# Minibinder design against a Bacteroidota protein phosphatase

The target is a protein phosphatase from Bacteroidota, possibly one domain of a larger protein.

Target sequence: MKTMVLPFPRSYWVIPGKLLAGHIPTGENMEASEKKIKNLIECGIRTFINLQGKDEVNFEGVPFLNYQAILKKFEKEYKIKLSFNRLSIPDFGITSTKNMKKILDTIDKSIGQGKPVYVHCWGGIGRTGTVVSCFLLRHGMANHDNVFKMIEYLRRSDPENHRLSPETPEQFEFVKNWKE

The starting design is a helical minibinder of 74 residues: MSFKEEFEKIKELDEEDAREQIIELLEKYEGEAEKNPEKSDSDKLLSEEEMDMFFQASAEYGIEILKLGFKLYK

Modelled complex:
């Protein structure tokens, strides 16, 4: 049996072959970014959910690479269809119940269409961890007593697993209060 | 027979039978855990290593295995 393959270290499967979570899939330069996106596609990813804001910048005020051009390149190269969805959550923040439901519905719809999902923010920890936690609660894969323990398990091979996920008190509280 | 040996023997079955046996094994663990909720036994709750085996198996045998495994993970 083939082991679970990760496209890069800063990622983790939530549902093997169907839902992958992690950090922004770009690198130091265009070639590194193309390699990360190629690896995601080779892992079966067809839908990208970007939780970052359109105008989000790093700590130096520099915008993040918009990797949609890379997706279009690989659509032509592999003769496949890829989906990109910007469903932003404020950095270090939370979102409305309505917006979180929309994010989870988008994930569920894509999986149901046979299109595996990559969901990410910048670091793959705070906003991504909030979304993954709510996803686990929605599907009964975790409950409010164990959801943060389950996130720790899912992130077990992430080099940044010493950092809590989600990240901020507001994010933990959002998850603790999540219900539908 | 160790947990790993039992799991590997189950995987020798065809896919449908193997999935059914894995689910029965997990349900057996769940039943034992419910009998003794205050006193977990390492032989009756999944270690990280055991959970990894079920997590990998869910890629082949389906999501239900993963849901059941998470209920029993220490």
């Amino acid at each position: 049996m083939k082991t679970m393959v990760l496209p890069f270290p800063r990622s983790y499967w939530v549902i093997p072959g169907k839902l992958l979570a992690g950090h922004i899939p770009t690198g130091e330069n265009m070639e590194a970014s193309e390699k990360k996106i190629k690896n995601l596609i080779e892992c079966g990813i067809r839908t990208f959910i970007n939780l970052q804001g359109k105008d989000e910048v790093n700590f130096e005020g520099v915008p993040f690479l918009n990797y949609q051009a890379i997706l279009k390149k690989f659509e032509k190269e592999y003769k496949i269809k890829l989906s990109f969805n910007r469903l932003s959550i404020p950095d270090f923040g939370i979102t409305s119940t309505k917006n979180m439901k929309k994010i989870l519905d988008t994930i569920d719809k894509s999986i149901g269409q046979g299109k595996p999902v990559y969901v990410h923010c910048w670091g793959g920890i705070g906003r991504t961890g909030t979304v993954v936690s709510c996803f686990l609660l929605r599907h009964g894969m975790a409950n409010h007593d164990n959801v943060f323990k389950m996130i720790e398990y899912l992130r077990r091979s992430d080099p940044e697993n010493h950092r809590l996920s989600p990240e901020t008190p507001e994010q933990f509280e959002f998850v603790k209060n999540w219900k539908e | 027979m160790s947990f790993k040996e039992e799991f590997e023997k189950i995987k020798e079955l065809d896919e449908e039978d193997a999935r059914e046996q894995i689910i029965e094994l997990l349900e057996k663990y769940e039943g034992e855990a419910e009998k003794n909720p205050e006193k977990s036994d390492s032989d009756k709750l999944l270690s990280e290593e055991e959970m990894d085996m079920f997590f990998q198996a869910s890629a082949e045998y389906g999501i239900e295995i993963l849901k059941l495994g998470f209920k029993l993970y220490k």

The target's site combines a helix bearing Lys149, Met150, Tyr153 and Leu154 with strand residues Trp13, Val14, Ile15 and Lys18. Loops add Met4, Pro16, Met141 and Arg156. The binder meets this largely hydrophobic surface with its third and fourth helices and the loop that follows.

All structures and binding effects here are computed; no binder was made or tested. Each variant is built from, and compared with, the best design so far. Replacements are always in the binder.

## 1. Phe55His, Gln56Ile and Leu66Phe

Together, Phe55His, Gln56Ile and Leu66Phe leave predicted binding about the same, and none is kept. On helix 3, His55 gives up the phenylalanine's contact with target Trp13 but hydrogen-bonds to the backbone of target Val14. Ile56 touches target Met4, as glutamine does. On helix 4, Phe66 reaches beyond target Met141 to Met150 and Tyr153, while binder Lys67 and Phe70 lose Met141. Gains and losses may cancel.

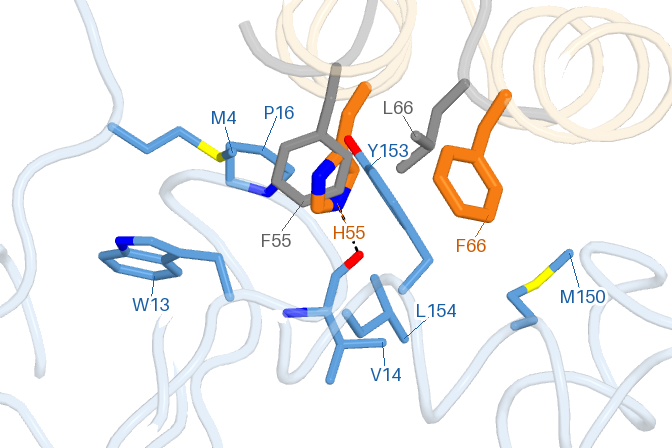
Phe55His and Leu66Phe near target Val14, Pro16, Met150 and Tyr153, with old side chains gray, new ones orange and target residues blue. Dashes in these pictures mark polar contacts in a single prediction; a bond that most other predictions lack is treated as absent in the text.

## 2. Ala57Met

Ala57Met is predicted to impair binding and is dropped. Neither side chain at this helix 3 position makes lasting contact with the target, so the contacts do not explain the loss.

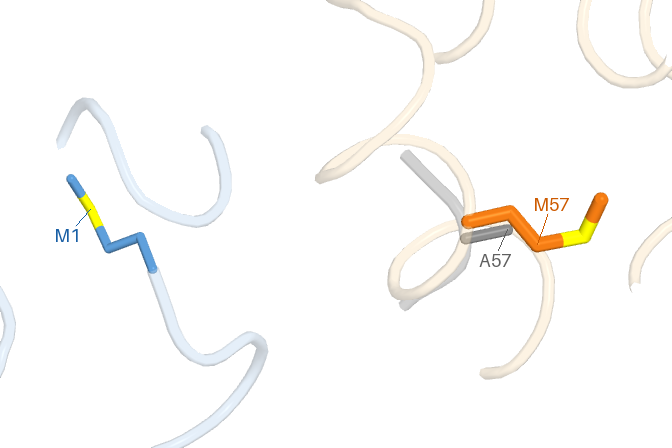
Ala57Met, shown with target Met1.

## 3. Asp52Ile, Phe70Leu and Tyr73Leu

Combining Asp52Ile, Phe70Leu and Tyr73Leu is predicted to impair binding severely, and the variant cannot be placed reliably on the target. In the starting design, which stays, Asp52 on helix 3 hydrogen-bonds to target Tyr153 and forms a salt bridge with Arg156. An isoleucine side chain can do neither. The leucines also remove aromatic rings from target Met150 and Tyr153. Any of these losses could be responsible.

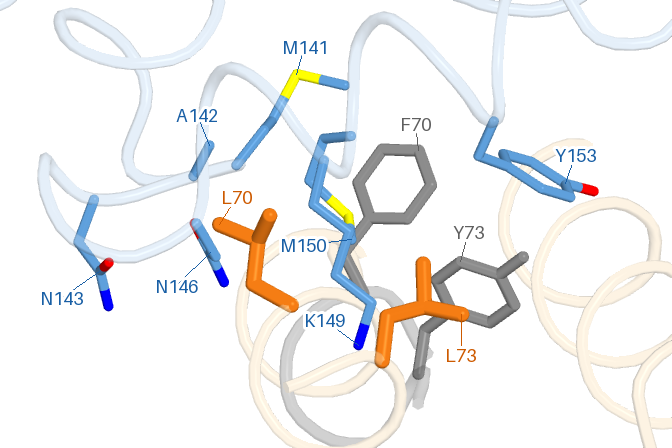
Tyr73Leu and Phe70Leu laid onto the earlier design's pose, near target Met141, Lys149, Met150 and Tyr153.

## 4. Glu60Phe, Phe70His and Lys74Thr

With Glu60Phe, Phe70His and Lys74Thr, the model predicts greatly impaired binding and finds no dependable binding position. Binder Glu60 has no regular target contact, and the terminal Lys74 only grazes target Lys149. Phe70 lies against target Met141, Met150 and Tyr153, so a polar histidine there is a plausible, though unisolated, cause. All are discarded.

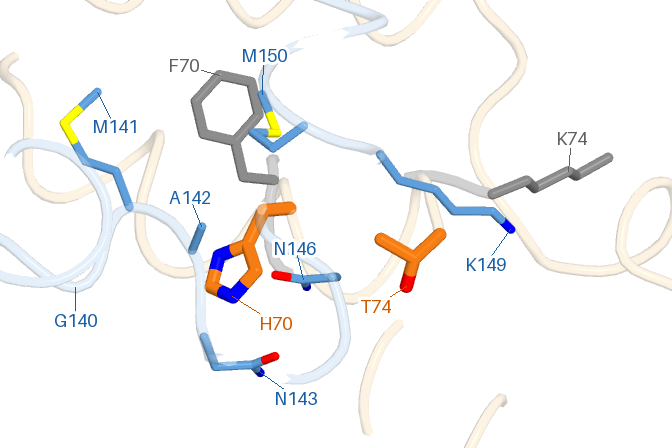
Phe70His and Lys74Thr near target Met141, Asn146, Lys149 and Met150.

## 5. Phe55Ile and Lys67Ser

Phe55Ile with Lys67Ser is predicted to impair binding sharply, leaving the arrangement of the complex uncertain. Binder Phe55 bridges target Trp13, Val14 and Pro16 on one side and Tyr153 and Leu154 on the other. Branched isoleucine may fit that space less well than a flat ring, and serine is probably too short to replace Lys67 against target Met141. The starting design stands.

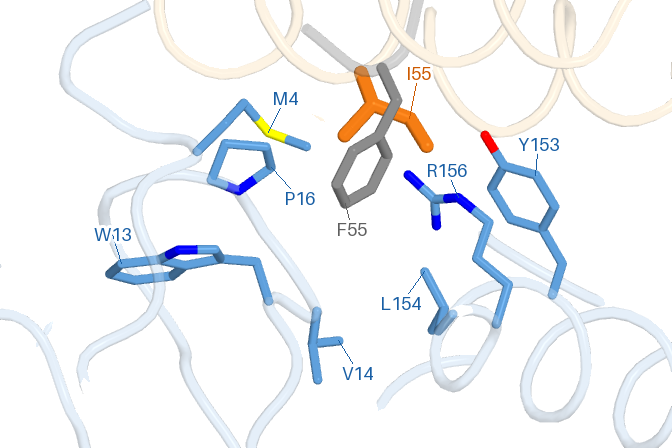
Phe55Ile among target Trp13, Val14, Pro16, Tyr153 and Leu154.

## 6. Ala59Gly, Ile63Pro and Leu66Phe

Ala59Gly, Ile63Pro and Leu66Phe together are predicted to improve binding, and this variant becomes the best design so far. Near the end of helix 3, Ala59 only brushes target Pro16, whereas Gly59 makes a backbone hydrogen bond to target Lys18. Position 63 moves from target Ile15 to Met141; proline is often tolerated early in a helix.

Binder Phe66 keeps the leucine's contact with target Met141 and adds Met150, Tyr153 and Leu154, while binder Phe70 trades Met141 for Lys149. The larger ring plausibly fills this hydrophobic patch better, but Leu66Phe also appears in the neutral variant 1, so the credit belongs to the combination.

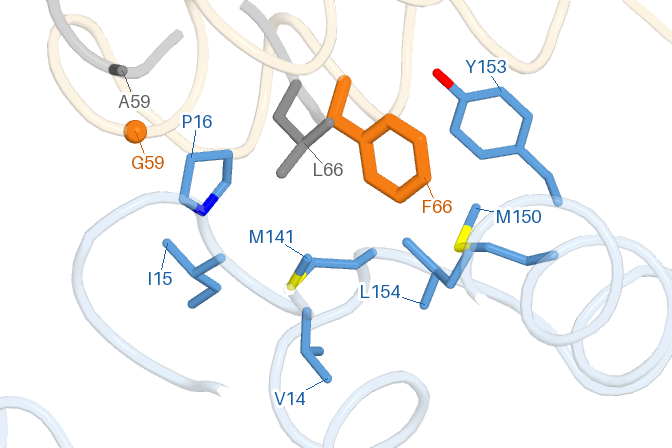
Leu66Phe and Ala59Gly near target Pro16, Met141, Met150, Tyr153 and Leu154.

## 7. Ala57Tyr

On its own, Ala57Tyr is predicted to impair binding greatly, and it is not kept. The tyrosine only skims target Met1. Binder Asp52 lies closer against target Arg156, but binder Phe55 loses target Val14 and Phe66 loses Leu154. In these surroundings, the bulky ring may disturb how the helices sit.

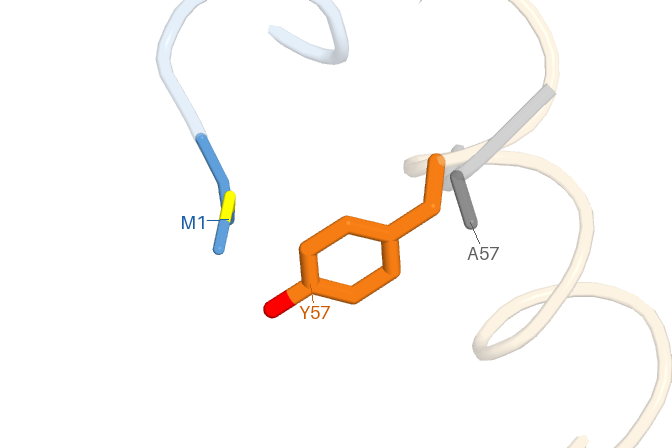
Ala57Tyr beside target Met1.

## 8. Gln56Ile and Ala57Tyr

Pairing Gln56Ile with Ala57Tyr is predicted to impair binding, though less than the tyrosine alone. Binder Ile56 adds target Lys2 to the glutamine's contact with Met4, which may soften the loss. Tyr57 again makes only glancing contact with target Met1, and binder Phe66 again loses target Leu154. Variant 6 remains the best design so far.

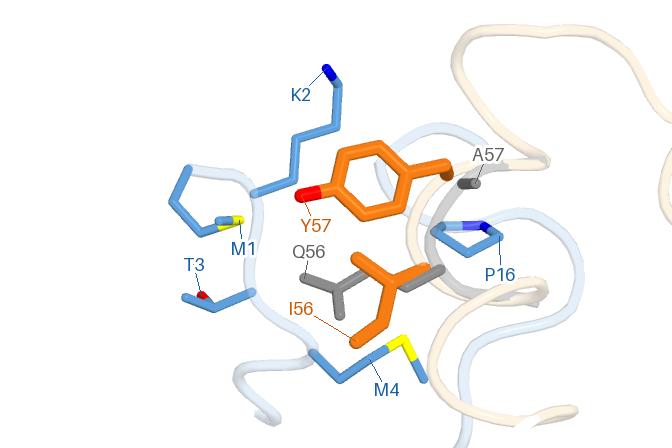
Gln56Ile and Ala57Tyr near target Met1, Lys2 and Met4.

## 9. Glu8Asp, Phe66Val and Phe70Trp

The model expects Glu8Asp, Phe66Val and Phe70Trp to impair binding heavily, so they are set aside. Position 8, on helix 1, stays clear of the target, and Trp70 touches the same residues as Phe70. Val66, however, keeps only target Met150, losing Met141, Tyr153 and Leu154. An underfilled patch is the likeliest explanation.

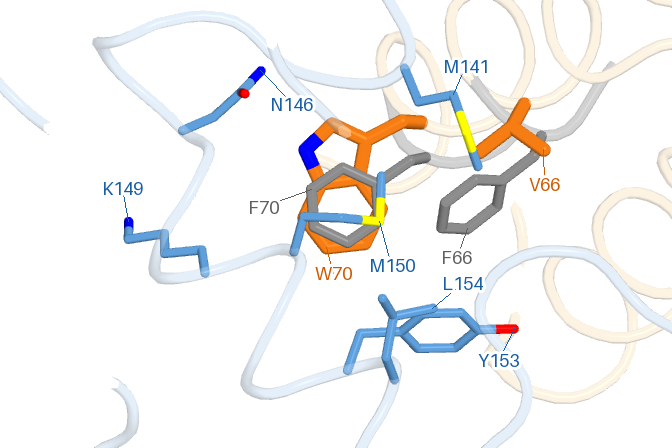
Phe70Trp and Phe66Val near target Met141, Lys149, Met150, Tyr153 and Leu154.

## 10. Phe7Leu, Phe55Ala and Gly59Met

Phe7Leu, Phe55Ala and Gly59Met are predicted to impair binding drastically, with no trustworthy placement on the target. Binder Phe7, on helix 1, lies outside the interface. Ala55 removes the ring between the target's strand and helix, and Met59 adds bulk where the binder's backbone approaches target Lys18. Either could unseat helix 3, and nothing carries forward.

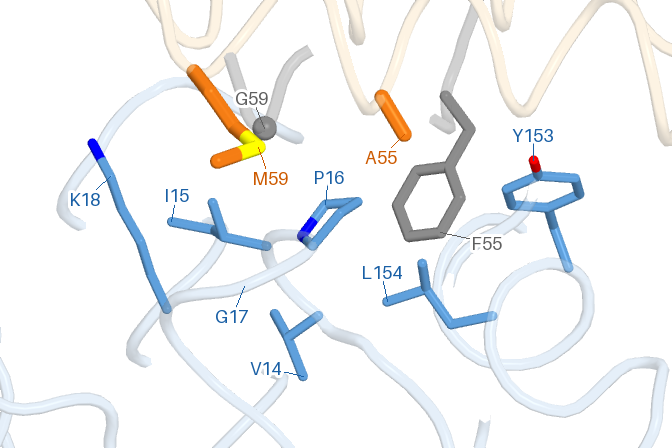
Phe55Ala and Gly59Met near target Val14, Pro16, Lys18 and Tyr153.

## 11. Gln56Phe, Gly59Ala and Phe66Leu

The combination of Gln56Phe, Gly59Ala and Phe66Leu is predicted to impair binding and is dropped. Binder Phe56 adds target Thr3 and Pro16 to Met4, and binder Lys67 gains target Ala142. Ala59 touches target Pro16 and retains the backbone hydrogen bond to Lys18, so that bond does not require glycine. Leu66 loses target Tyr153 and Leu154, which may outweigh the gains.

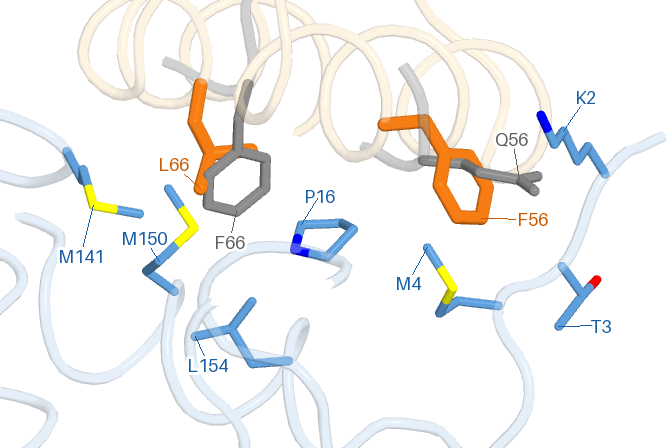
Gln56Phe and Phe66Leu near target Thr3, Met4, Pro16, Met141 and Met150.

## 12. Ser58Val and Tyr73Met

For Ser58Val with Tyr73Met, the prediction is severely impaired binding and no well-defined complex. Binder Ser58, on helix 3, lightly touches target Pro16, and valine could crowd that spot. In the final loop, methionine removes the aromatic ring resting against target Tyr153. The effects cannot be separated, and neither replacement is kept.

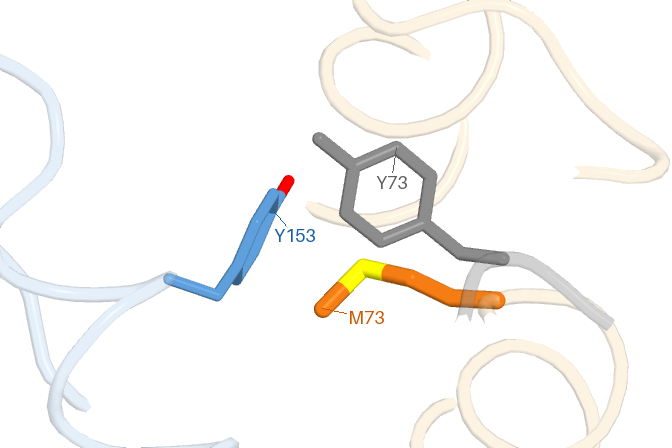
Tyr73Met beside target Tyr153.

## 13. Phe54Val and Ala57Tyr

Phe54Val with Ala57Tyr is predicted to improve binding, giving a new best design so far. Binder Tyr57 now rests against target Lys2, which alanine does not reach, while neither Phe54 nor Val54 has lasting target contact. This variant differs from variant 7 only at position 54, about a helical turn from 57. The smaller valine may make room for the tyrosine or let the helix settle differently, though it is never tried alone.

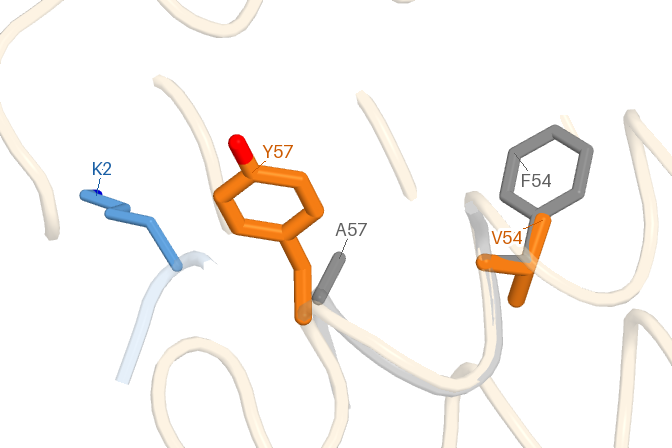
Ala57Tyr and Phe54Val, shown with target Lys2.

## 14. Phe66Trp

Phe66Trp is predicted to impair binding, so phenylalanine stays. Tryptophan touches the same target residues: Met141, Met150, Tyr153 and Leu154. Binder Asp52 gains target Met1 but loses its backbone hydrogen bond to Tyr153, and binder Pro63 loses target Met141. The larger ring seems to push neighboring residues out of place.

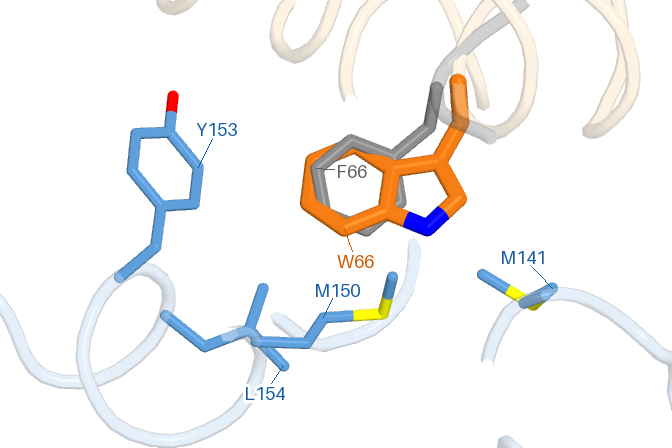
Phe66Trp among target Met141, Met150, Tyr153 and Leu154.

## 15. Asp52Tyr, Gly59Met and Lys67Tyr

Introducing Asp52Tyr, Gly59Met and Lys67Tyr is predicted to impair binding greatly, and the model cannot settle on a bound arrangement. Tyr52 lacks the charge for the salt bridge to target Arg156. Met59 and Tyr67 add bulk near target Lys18 and Met141, respectively. Any could contribute, and all are discarded.

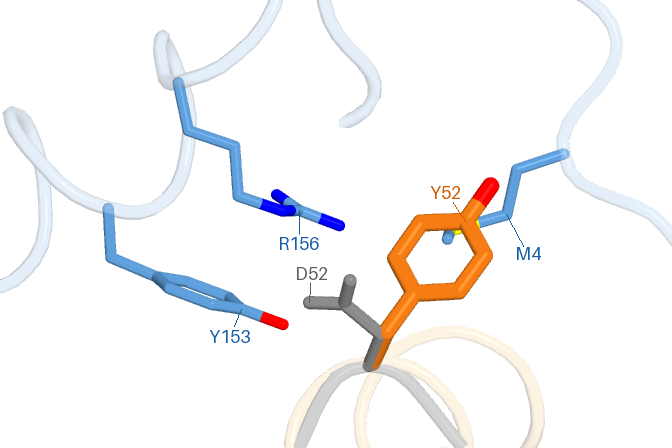
Asp52Tyr laid onto the earlier design's pose, near target Met4, Tyr153 and Arg156.

## 16. Phe55His

Phe55His alone is predicted to improve binding and is carried forward. Like phenylalanine, histidine lies against target Met4, Pro16, Tyr153 and Leu154. It exchanges nonpolar contact with target Trp13 and Val14 for hydrogen bonds to their backbone, and also hydrogen-bonds to Arg156. A flat ring with polar nitrogens appears to suit this partly polar pocket. In the neutral variant 1, with different neighbors, His55 bonds only to Val14.

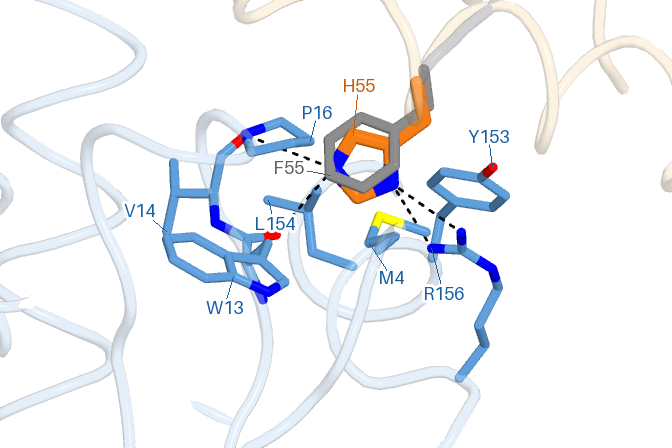
Phe55His among target Trp13, Val14, Pro16, Tyr153, Leu154 and Arg156.

## 17. Ser2Thr, Met53Leu and Gln56Ile

Ser2Thr, Met53Leu and Gln56Ile make little difference to predicted binding and are not kept. Binder positions 2, in the opening loop, and 53, on helix 3, stay off the target. Ile56 adds target Lys2 to Met4, and binder Tyr57 regains Lys2. These peripheral contacts seem to add little.

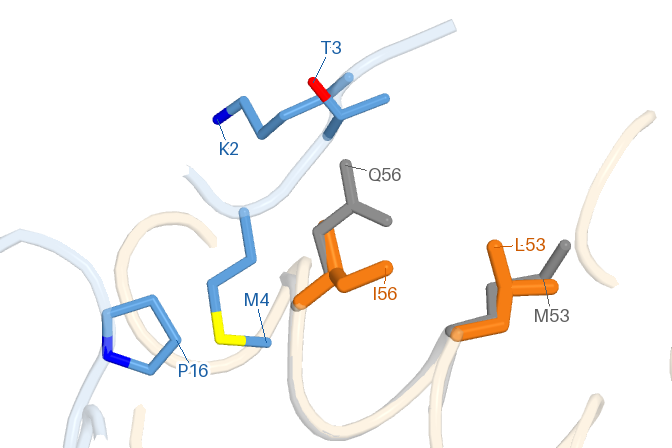
Gln56Ile and Met53Leu near target Lys2, Thr3, Met4 and Pro16.

## The final design

Variant 16 is the best overall, carrying Phe54Val, Phe55His, Ala57Tyr, Ala59Gly, Ile63Pro and Leu66Phe. Its interface is modelled with confidence, and it is predicted to bind far better than the starting design.

Final sequence: MSFKEEFEKIKELDEEDAREQIIELLEKYEGEAEKNPEKSDSDKLLSEEEMDMVHQYSGEYGPEIFKLGFKLYK

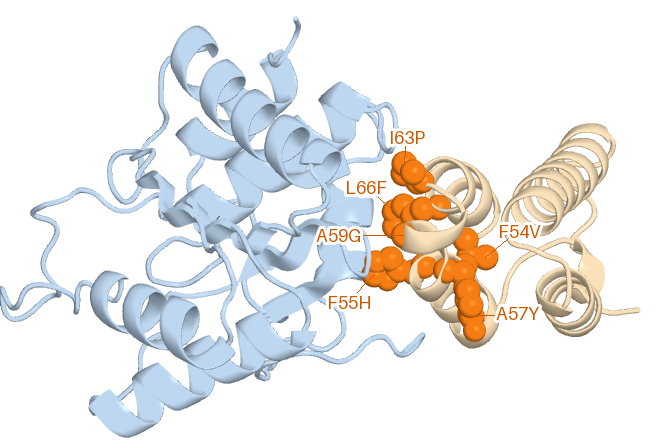
The whole final complex, with the target pale blue, the binder pale orange and side chains that differ from the start as orange spheres.

## What this target wants from a binder

The predictions favor a binder that surrounds target Tyr153, here with Met51, Asp52, His55, Phe66, Phe70 and Tyr73. Binder position 55 suits a flat ring, preferably histidine, which can bond to the target's strand backbone. Position 66 favors phenylalanine across target Met141, Met150, Tyr153 and Leu154: tryptophan appears too large, and variants reverting to leucine or shrinking to valine fare worse.

The predictions also favor keeping acidic Asp52 opposite target Arg156, aromatic rings at binder positions 70 and 73, a small residue at 59 for close approach to target Lys18, and Pro63 and Lys67 against target Met141. That evidence is weaker, because it comes from combined replacements.

They argue against aliphatic side chains at binder position 55, bulk at 59, and a large residue at 57 while Phe54 remains. Extra hydrophobic contact at position 56, along the site's edge, brings no predicted gain over the best design so far in the combinations tried.